A leucine on a helix of the target, chorismate lyase from Eikenella, lay at the heart of the site, covered by nonpolar and aromatic side chains from both helices of a 68-residue minibinder. All structures and binding outcomes described here were computed, and none was measured.

Target sequence: MTAFPHTLPPLIWQPEPPTVSAALRRLIQATSLTLALQATGADFRVQVAFQGERAQRWPGEEVGSNAFHVRQVWLLLNDTPVVWARSVCPLAGAWPSILACGTQPLGKRLFDGRLAAERSPLAFAAVPSAQQEQAARAVCLRRSAFDLNGEKMVLTEGFMPELARFLEE

Starting binder sequence: SKEEMIAALKEIKKLLLAAIFKLVDLEKAAKRAGDEKRHRRFKALFRRFYAASVEVKDEIDEIIDELN

Predicted starting complex, target first:
């Protein structure tokens, strides 16, 4: 298994998706990657890479705190990692228990109608070839924040090159 | 009002996603029960509903943009 990114290289974040294939461009704009990946028809599962306390955030993770709860997962199609996802929130508050979902997809908790969190617009970053190894070979990333009663959780997702094998035009 | 229409459209998008997750739950329940016919039926329904929901979401987003 490729190692989960330790941190990110400096990247340019933009409101528009990067230049990628049409199929990938549609997928990275999906509200729920959980549903989008399941819709490919491949066998979908979540593998937890890390969940616990961290003293530091990644660059651009706008979460106000001096201690953080972090959840890092691989999203797999037919046992092939295709997306990595990192969630960051304050150690105190409501988000850590919401993120305590084990191998269950976080997307269900975020979007099944029972959680009153508001999502920011998506931001996107292309990963230049020279920097892709540091990003676990992701070719592009997306990022958004969820706000639950003033408490923020930042979600960053990296799209790996193997994802293209599962997408059709 | 424009604000009321926008709020209603945003709520419709949330309801679409919630409904799709219920189809996922039905598919999983059929699989656990060993009901192969219902499992295949719910999986097909999920894929059709999801595809249609993406088209509906895109149109809703266009309407919201026009109202702003």
């Amino acid at each position: 298994m490729t190692a989960f990114p330790h941190t990110l290289p400096p990247l340019i974040w933009q409101p528009e998706p990067p230049t990628v294939s049409a199929a990938l461009r549609r997928l990275i704009q999906a509200t729920s990657l959980t549903l989008a990946l399941q819709a490919t028809g491949a066998d979908f599962r979540v593998q937890v890479a890390f969940q616990g306390e961290r003293a530091q955030r990644w660059p651009g993770e706008e979460v106000g705190s001096n201690a953080f709860h972090v959840r890092q997962v691989w999203l797999l199609l037919n046992d092939t990692p295709v997306v990595w996802a990192r969630s960051v929130c304050p150690l105190a508050g409501a988000w850590p228990s919401i993120l305590a979902c084990g191998t269950q997809p976080l997307g269900k908790r975020l979007f099944d109608g029972r959680l009153a969190a508001e999502r920011s617009p998506l931001a996107f970053a292309a990963v230049p070839s020279a920097q892709q190894e540091q990003a676990a070979r992701a070719v592009c990333l997306r990022r958004s924040a969820f706000d639950l009663n003033g408490e923020k959780m930042v979600l960053t997702e990296g799209f790996m090159p193997e994802l293209a094998r599962f997408l059709e035009e | 009002s424009k604000e009321e229409m926008i709020a209603a459209l945003k709520e419709i998008k949330k309801l679409l996603l919630a409904a799709i997750f219920k189809l996922v739950d039905l598919e999983k329940a059929a699989k656990r029960a060993g009901d192969e016919k219902r499992h295949r039926r719910f999986k097909a329904l999920f894929r059709r509903f999801y595809a249609a929901s993406v088209e509906v979401k895109d149109e809703i987003d266009e309407i919201i943009d026009e109202l702003n």

That leucine, target Leu35, met Ile20 and Phe21 of binder helix 1 and Tyr50 of helix 2. Binder Leu17, Ala18 and Phe21 covered target Phe111 and Asp112, while binder Phe46 and Arg47 lay against target Ala39. Salt bridges joined binder Lys14 and Asp25 to target Glu118 and Lys108, respectively. Each variant was built from, and compared with, the best design so far, called the incumbent.

## Variant 1: V24Y and H39Y

Per the model, V24Y with H39Y probably enhanced recognition of the target, and by a large margin. On helix 1, Val24 had only grazed target Leu35 and Gln38. Tyr24 rested against both and reached target Thr34, Phe44 and Pro105, while binder Phe21 gained contact with target Ser32 and Thr34.

Position 39, on helix 2, made no lasting contact as either histidine or tyrosine. A ring filling unused space at position 24 was thus the likelier explanation, though this variant did not separate the two substitutions. Both were carried forward in the new incumbent.

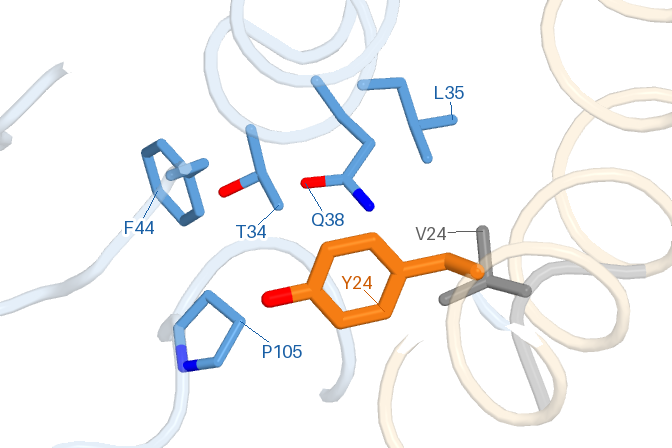
V24Y beside target Thr34, Leu35, Gln38, Phe44 and Pro105, with the old side chain gray, the new one orange and target residues blue. Throughout, dashed lines are the polar contacts of just the one model drawn; the text counts only contacts that most of the models share.

## Variant 2: Y24F and F46M

When Y24F and F46M were applied, contact with the target was predicted to weaken sharply. Phe24, lacking the hydroxyl, kept most of the tyrosine's neighbors but lost target Leu35, and binder Asp25 no longer packed against target Lys108. On helix 2, Met46 touched target Leu35, Gln38 and Ala39 just as Phe46 had. Either the missing hydroxyl or the exchange of a rigid ring for a flexible chain could have been responsible. Neither was kept.

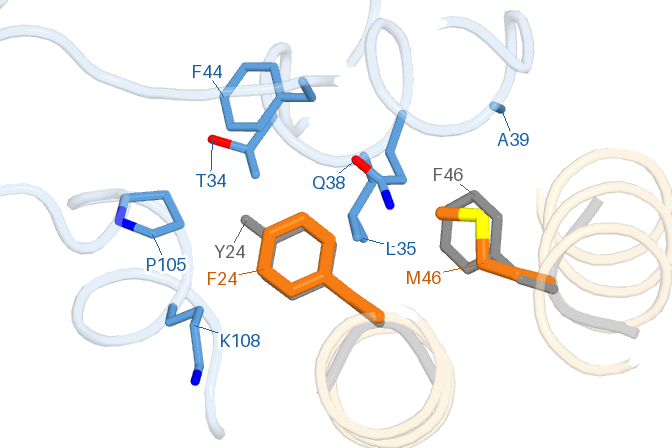
Y24F and F46M with target Thr34, Leu35, Gln38, Ala39, Phe44, Pro105 and Lys108.

## Variant 3: L17F and F21M

The predicted affinity for L17F with F21M was severely compromised. In the incumbent, Leu17 lay against target Thr31 and Phe111, and Phe21, a turn along helix 1, spanned target Ser32, Thr34, Leu35, Gly107, Lys108 and Phe111. The variant could not be placed reliably on the target, so its contacts could not be read. Adding bulk at one position while removing a ring at the other may have spoiled the fit. The incumbent stayed.

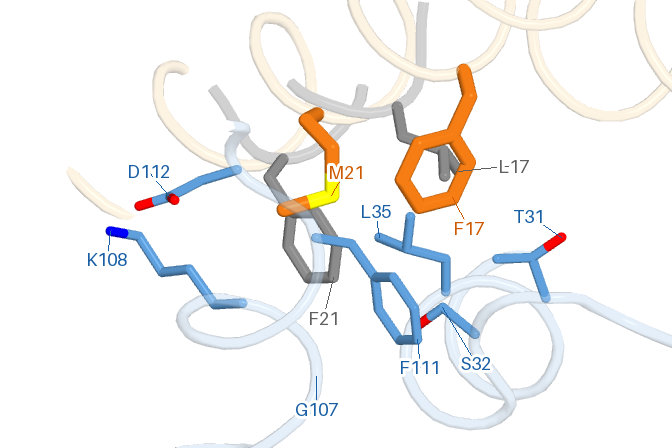
L17F and F21M near target Thr31, Ser32, Leu35, Lys108 and Phe111.

## Variant 4: E27S and K28W

The binder carrying E27S and K28W fell far short of the incumbent in modeled binding. On helix 1, Glu27 had hydrogen-bonded to target Gln38, and Lys28 had formed a salt bridge with target Asp43 and a hydrogen bond to the backbone of target Phe44. No dependable arrangement emerged for the variant, which was dropped. Serine was plausibly too short to reach, and tryptophan offered no positive charge, but their separate costs remained unknown.

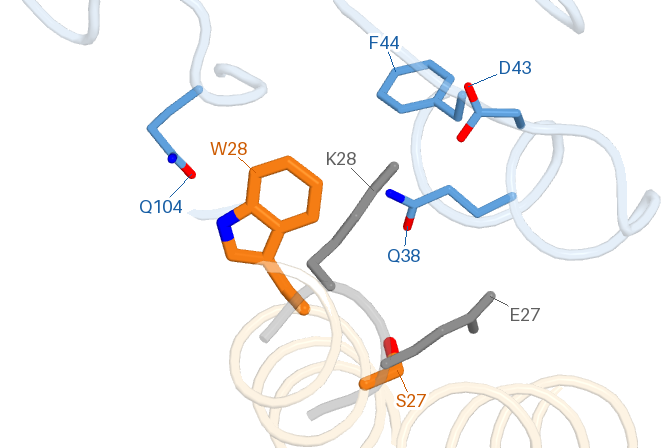
E27S and K28W with target Gln38, Asp43, Phe44 and Gln104.

## Variant 5: F21Q

When F21Q was modeled, the complex was greatly destabilized. Of the broad patch beneath the phenyl ring, Gln21 retained only target Leu35 and Lys108. The loss spread along helix 1: Ala18 left target Asp112, and Tyr24 left target Thr34 and Phe44. This lone substitution suggested that Phe21 both buried nonpolar surface and helped seat its neighbors, which a flexible, polar amide did poorly. Phe21 was retained.

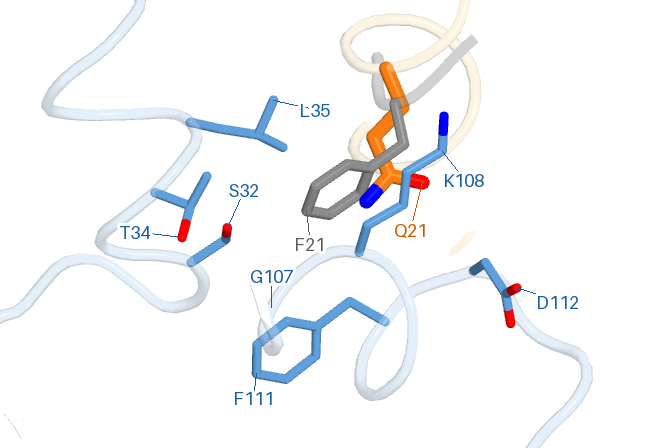
F21Q among target Ser32, Thr34, Leu35, Gly107, Lys108, Phe111 and Asp112.

## Variant 6: F21M and K43L

Per the model, F21M with K43L probably impaired recognition of the target severely. Besides the Phe21 ring, this removed Lys43 of helix 2, which had lain against target Gly41 and hydrogen-bonded to its backbone, a bond that a leucine side chain cannot make. The variant's placement was too uncertain to interpret, and it was set aside. F21M had now twice accompanied such a result, which cast suspicion on it without isolating it.

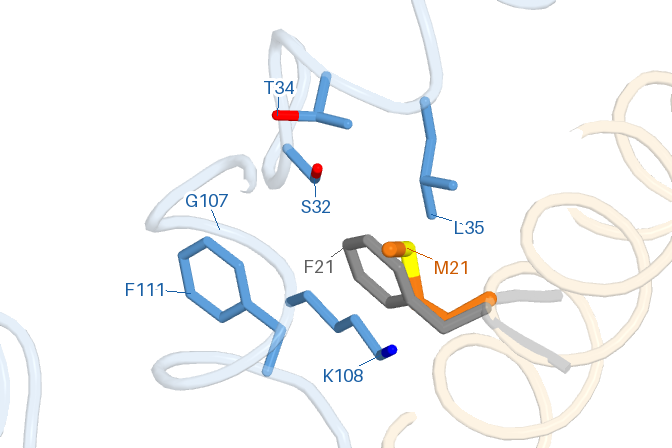
F21M, with the variant laid onto the earlier design's pose, beside target Ser32, Thr34, Leu35, Gly107, Lys108 and Phe111.

## Variant 7: Y50F

With Y50F applied, contact with the target was expected to weaken greatly. Yet Phe50, on helix 2, sat against target Leu35, Ala36 and Ala39 as Tyr50 had, and no hydrogen bond to the target had been seen for the hydroxyl. The contacts did not explain the result. The incumbent kept its tyrosine.

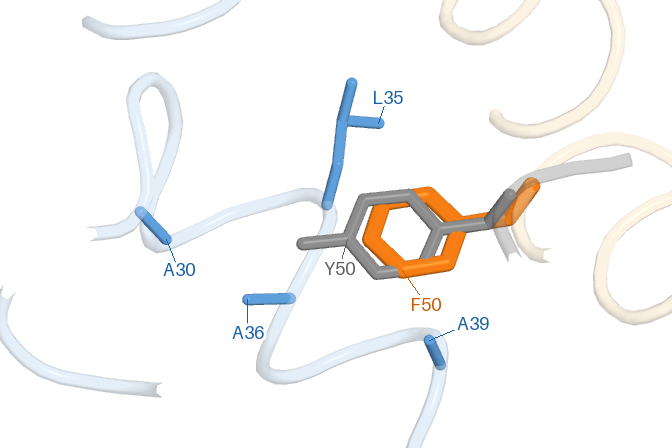
Y50F with target Ala30, Leu35, Ala36 and Ala39.

## Variant 8: K14Y and L17W

The computed affinity for K14Y with L17W was compromised. In the incumbent, Lys14 of helix 1 only brushed target Phe111 and Glu118, whereas Tyr14 settled against target Asp112 and Gly113. Trp17 kept the leucine's partners, target Thr31 and Phe111, and added Ser32 and Leu35.

However, binder Phe21 lost target Ser32 and Thr34, and binder Ala18 lost target Asp112. The larger rings appeared to win their contacts at the expense of well-placed neighbors. Neither substitution was carried forward.

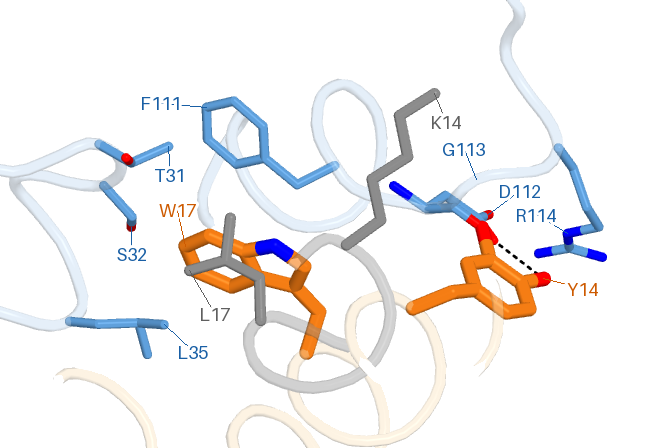
K14Y and L17W near target Thr31, Ser32, Leu35, Phe111, Asp112 and Gly113.

## Variant 9: I20V

The binder carrying I20V outperformed the incumbent in predicted binding. Val20, on helix 1, leaned on target Leu35 as Ile20 had, so the contacts gave no reason for the gain. One possibility was that a side chain shorter by one carbon, still branched and nonpolar, fitted more easily among the rings around that leucine. This variant became the incumbent, now holding I20V, V24Y and H39Y.

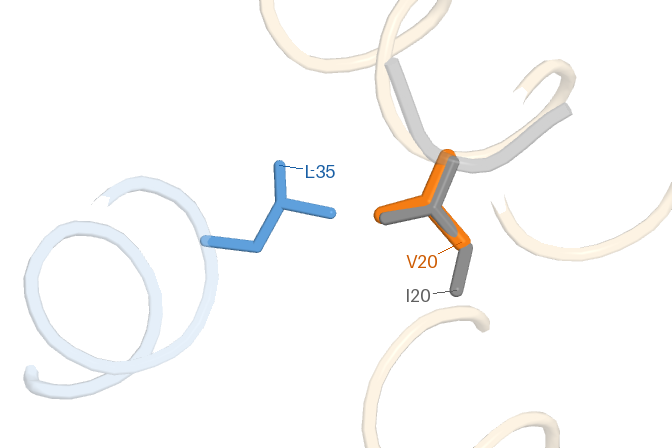
I20V beside target Leu35.

## Variant 10: F21D and K28L

When F21D and K28L were modeled, the complex was destabilized. Asp21 traded the ring's extensive packing for a salt bridge with target Lys108, and Leu28 held on to neither target Asp43 nor Phe44. As with F21Q, binder Ala18 and Tyr24 lost contacts.

The new salt bridge, and a hydrogen bond from binder Arg47 to the backbone of target Thr40, may have softened the loss. They did not appear to offset it, and the incumbent stood.

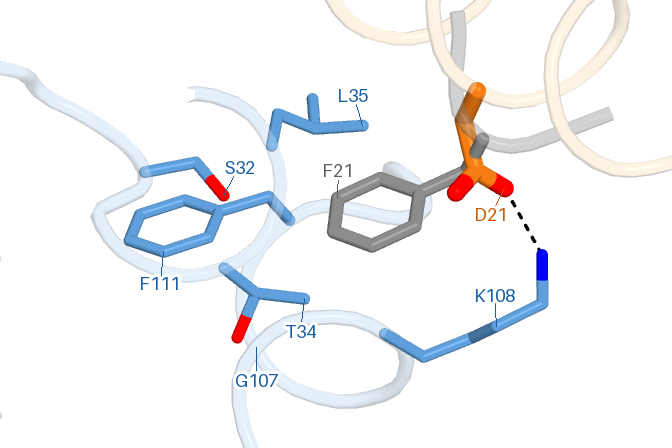
F21D among target Ser32, Thr34, Leu35, Gly107, Lys108 and Phe111.

## Variant 11: L17D

Under L17D, the predicted interface became much weaker. Leu17 had nestled against target Thr31 and Phe111, but Asp17 scarcely reached Phe111, and binder Phe21 lost target Ser32 and Thr34. A short, charged side chain that prefers water was probably a poor partner for the target's aromatic ring. Leu17 stayed.

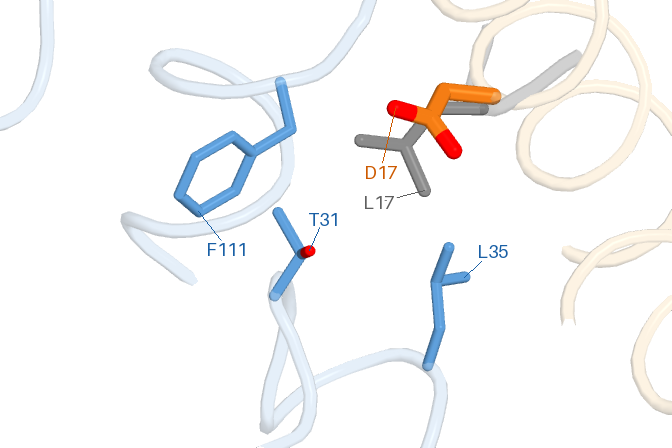
L17D with target Thr31, Leu35 and Phe111.

## Variant 12: Y24Q and K57E

Per the model, Y24Q with K57E probably impaired recognition of the target to a large degree. Gln24 hydrogen-bonded to target Gln38 but gave up the tyrosine's packing, including that against target Phe44 and Pro105. On helix 2, Glu57 hydrogen-bonded to target Thr31, which Lys57 had only skimmed.

Binder Phe21 also lost target Ser32 and Thr34 and took over target Asp112 from binder Ala18. The added hydrogen bonds seemed a poor exchange for a buried ring, although a cost from K57E could not be excluded. The variant was discarded.

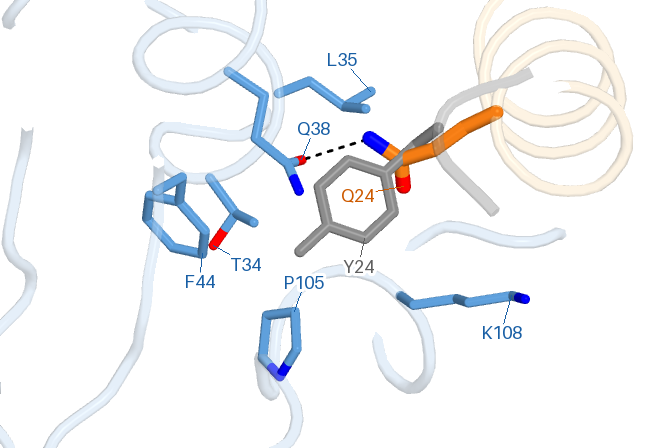
Y24Q beside target Thr34, Leu35, Gln38, Phe44, Pro105 and Lys108.

## Variant 13: K14Q

When K14Q was applied, binding to the target was predicted to persist about unchanged. Lys14 had made only glancing contact with target Phe111, and Gln14 lay against target Gly113 instead. This position seemed to sit at the rim of the interface, where its charge mattered little. With no clear gain, the incumbent was retained.

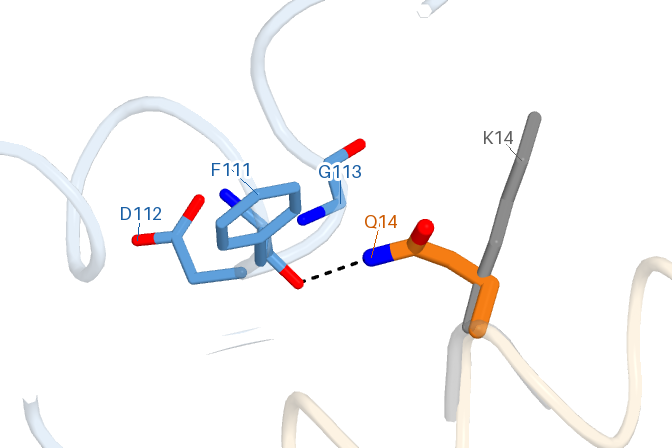
K14Q with target Phe111, Asp112 and Gly113.

## Variant 14: V20F

The modeled affinity for V20F was compromised. Phe20 still touched target Leu35, but binder Phe21 lost target Ser32. Farther away, binder Lys31 and Tyr39 gained contacts with target Asp43, and binder Lys43 with the backbone of target Ala42. Because valine had now beaten both isoleucine and phenylalanine, limited room at position 20 was a reasonable inference. Val20 remained.

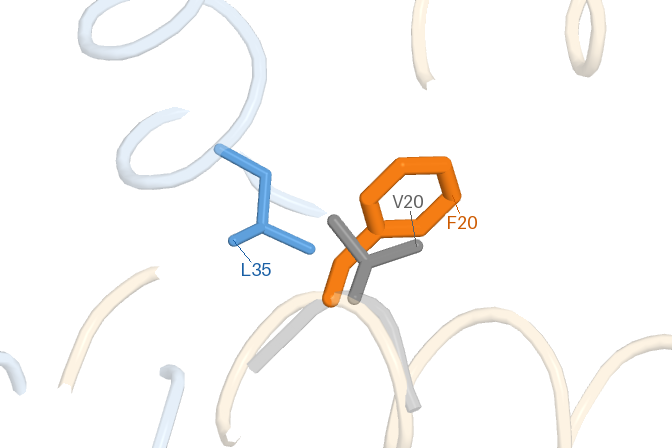
V20F beside target Leu35.

## Variant 15: L17V and R47N

The binder carrying L17V and R47N greatly underperformed the incumbent in computed binding. Val17 kept target Phe111 but no longer reached Thr31. On helix 2, Arg47 had hydrogen-bonded to the backbone of target Ala39 and rested on Gly41, whereas Asn47 hardly met Ala39. Binder Lys43 also lost its packing against target Gly41. Both substitutions shortened a side chain, and lost reach at either could have been the cause. Neither was adopted.

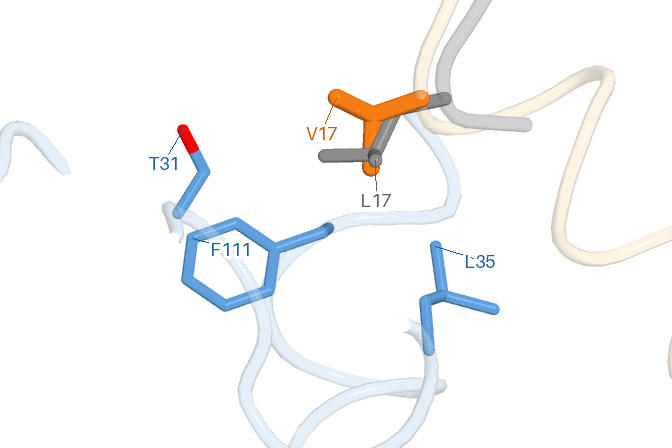
L17V with target Thr31, Leu35 and Phe111.

## Variant 16: Y24V

Under Y24V, the modeled interface became far weaker. Val24 touched only target Gln38, leaving Thr34, Leu35, Phe44 and Pro105. Binder Phe21 lost target Ser32, binder Glu27 its hydrogen bond to target Gln38, and binder Lys28 its salt bridge with target Asp43. Since Tyr39 was still present, this reversal isolated position 24 and supported Tyr24 as the main source of the gain in variant 1. The incumbent was unchanged.

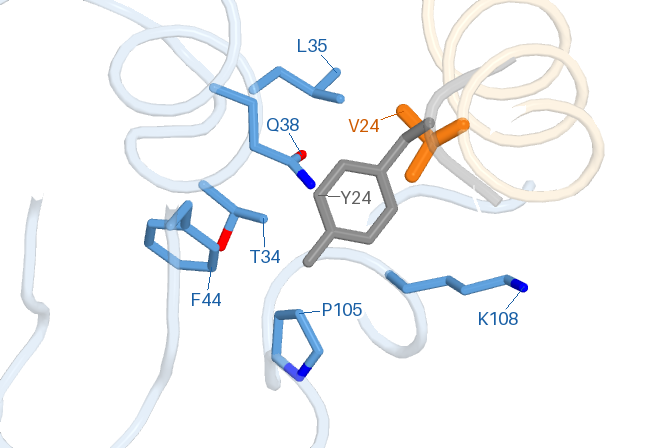
Y24V beside target Thr34, Leu35, Gln38, Phe44, Pro105 and Lys108.

## The final design

The best design overall was variant 9, carrying I20V, V24Y and H39Y. It was predicted to bind far better than the starting design, and its interface was modeled with confidence.

Final binder sequence: SKEEMIAALKEIKKLLLAAVFKLYDLEKAAKRAGDEKRYRRFKALFRRFYAASVEVKDEIDEIIDELN

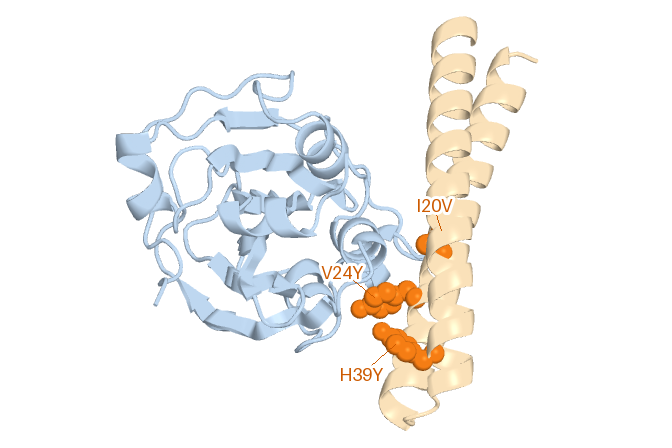
The whole final complex, with the target pale blue, the binder pale orange and the side chains that differ from the start as orange spheres.

## What the predictions favored

The predictions favored an aromatic core around target Leu35. Binder Phe21 bridged that leucine and the target helix bearing Lys108 and Phe111, Tyr24 extended to target Phe44 and Pro105, and Tyr50 covered target Ala36 and Ala39, with tyrosine strongly preferred there over phenylalanine. Beside the rings, aliphatic side chains of matched size did best: leucine at binder position 17 and the smaller valine at 20.

Around this core, the favored binder kept Phe46 and the long, charged Glu27, Lys28, Lys43 and Arg47, which met the target from Gln38 to Phe44. Each was changed only alongside another substitution, so its individual worth remained uncertain. Binder position 14 tolerated glutamine.

The changes to avoid, by these predictions, were shrinking the central rings or replacing them with polar chains, placing aspartate at position 17, and adding bulk at position 20 or, less certainly, at 14 and 17. New polar bonds and peripheral contacts never made up for disturbed packing at the center.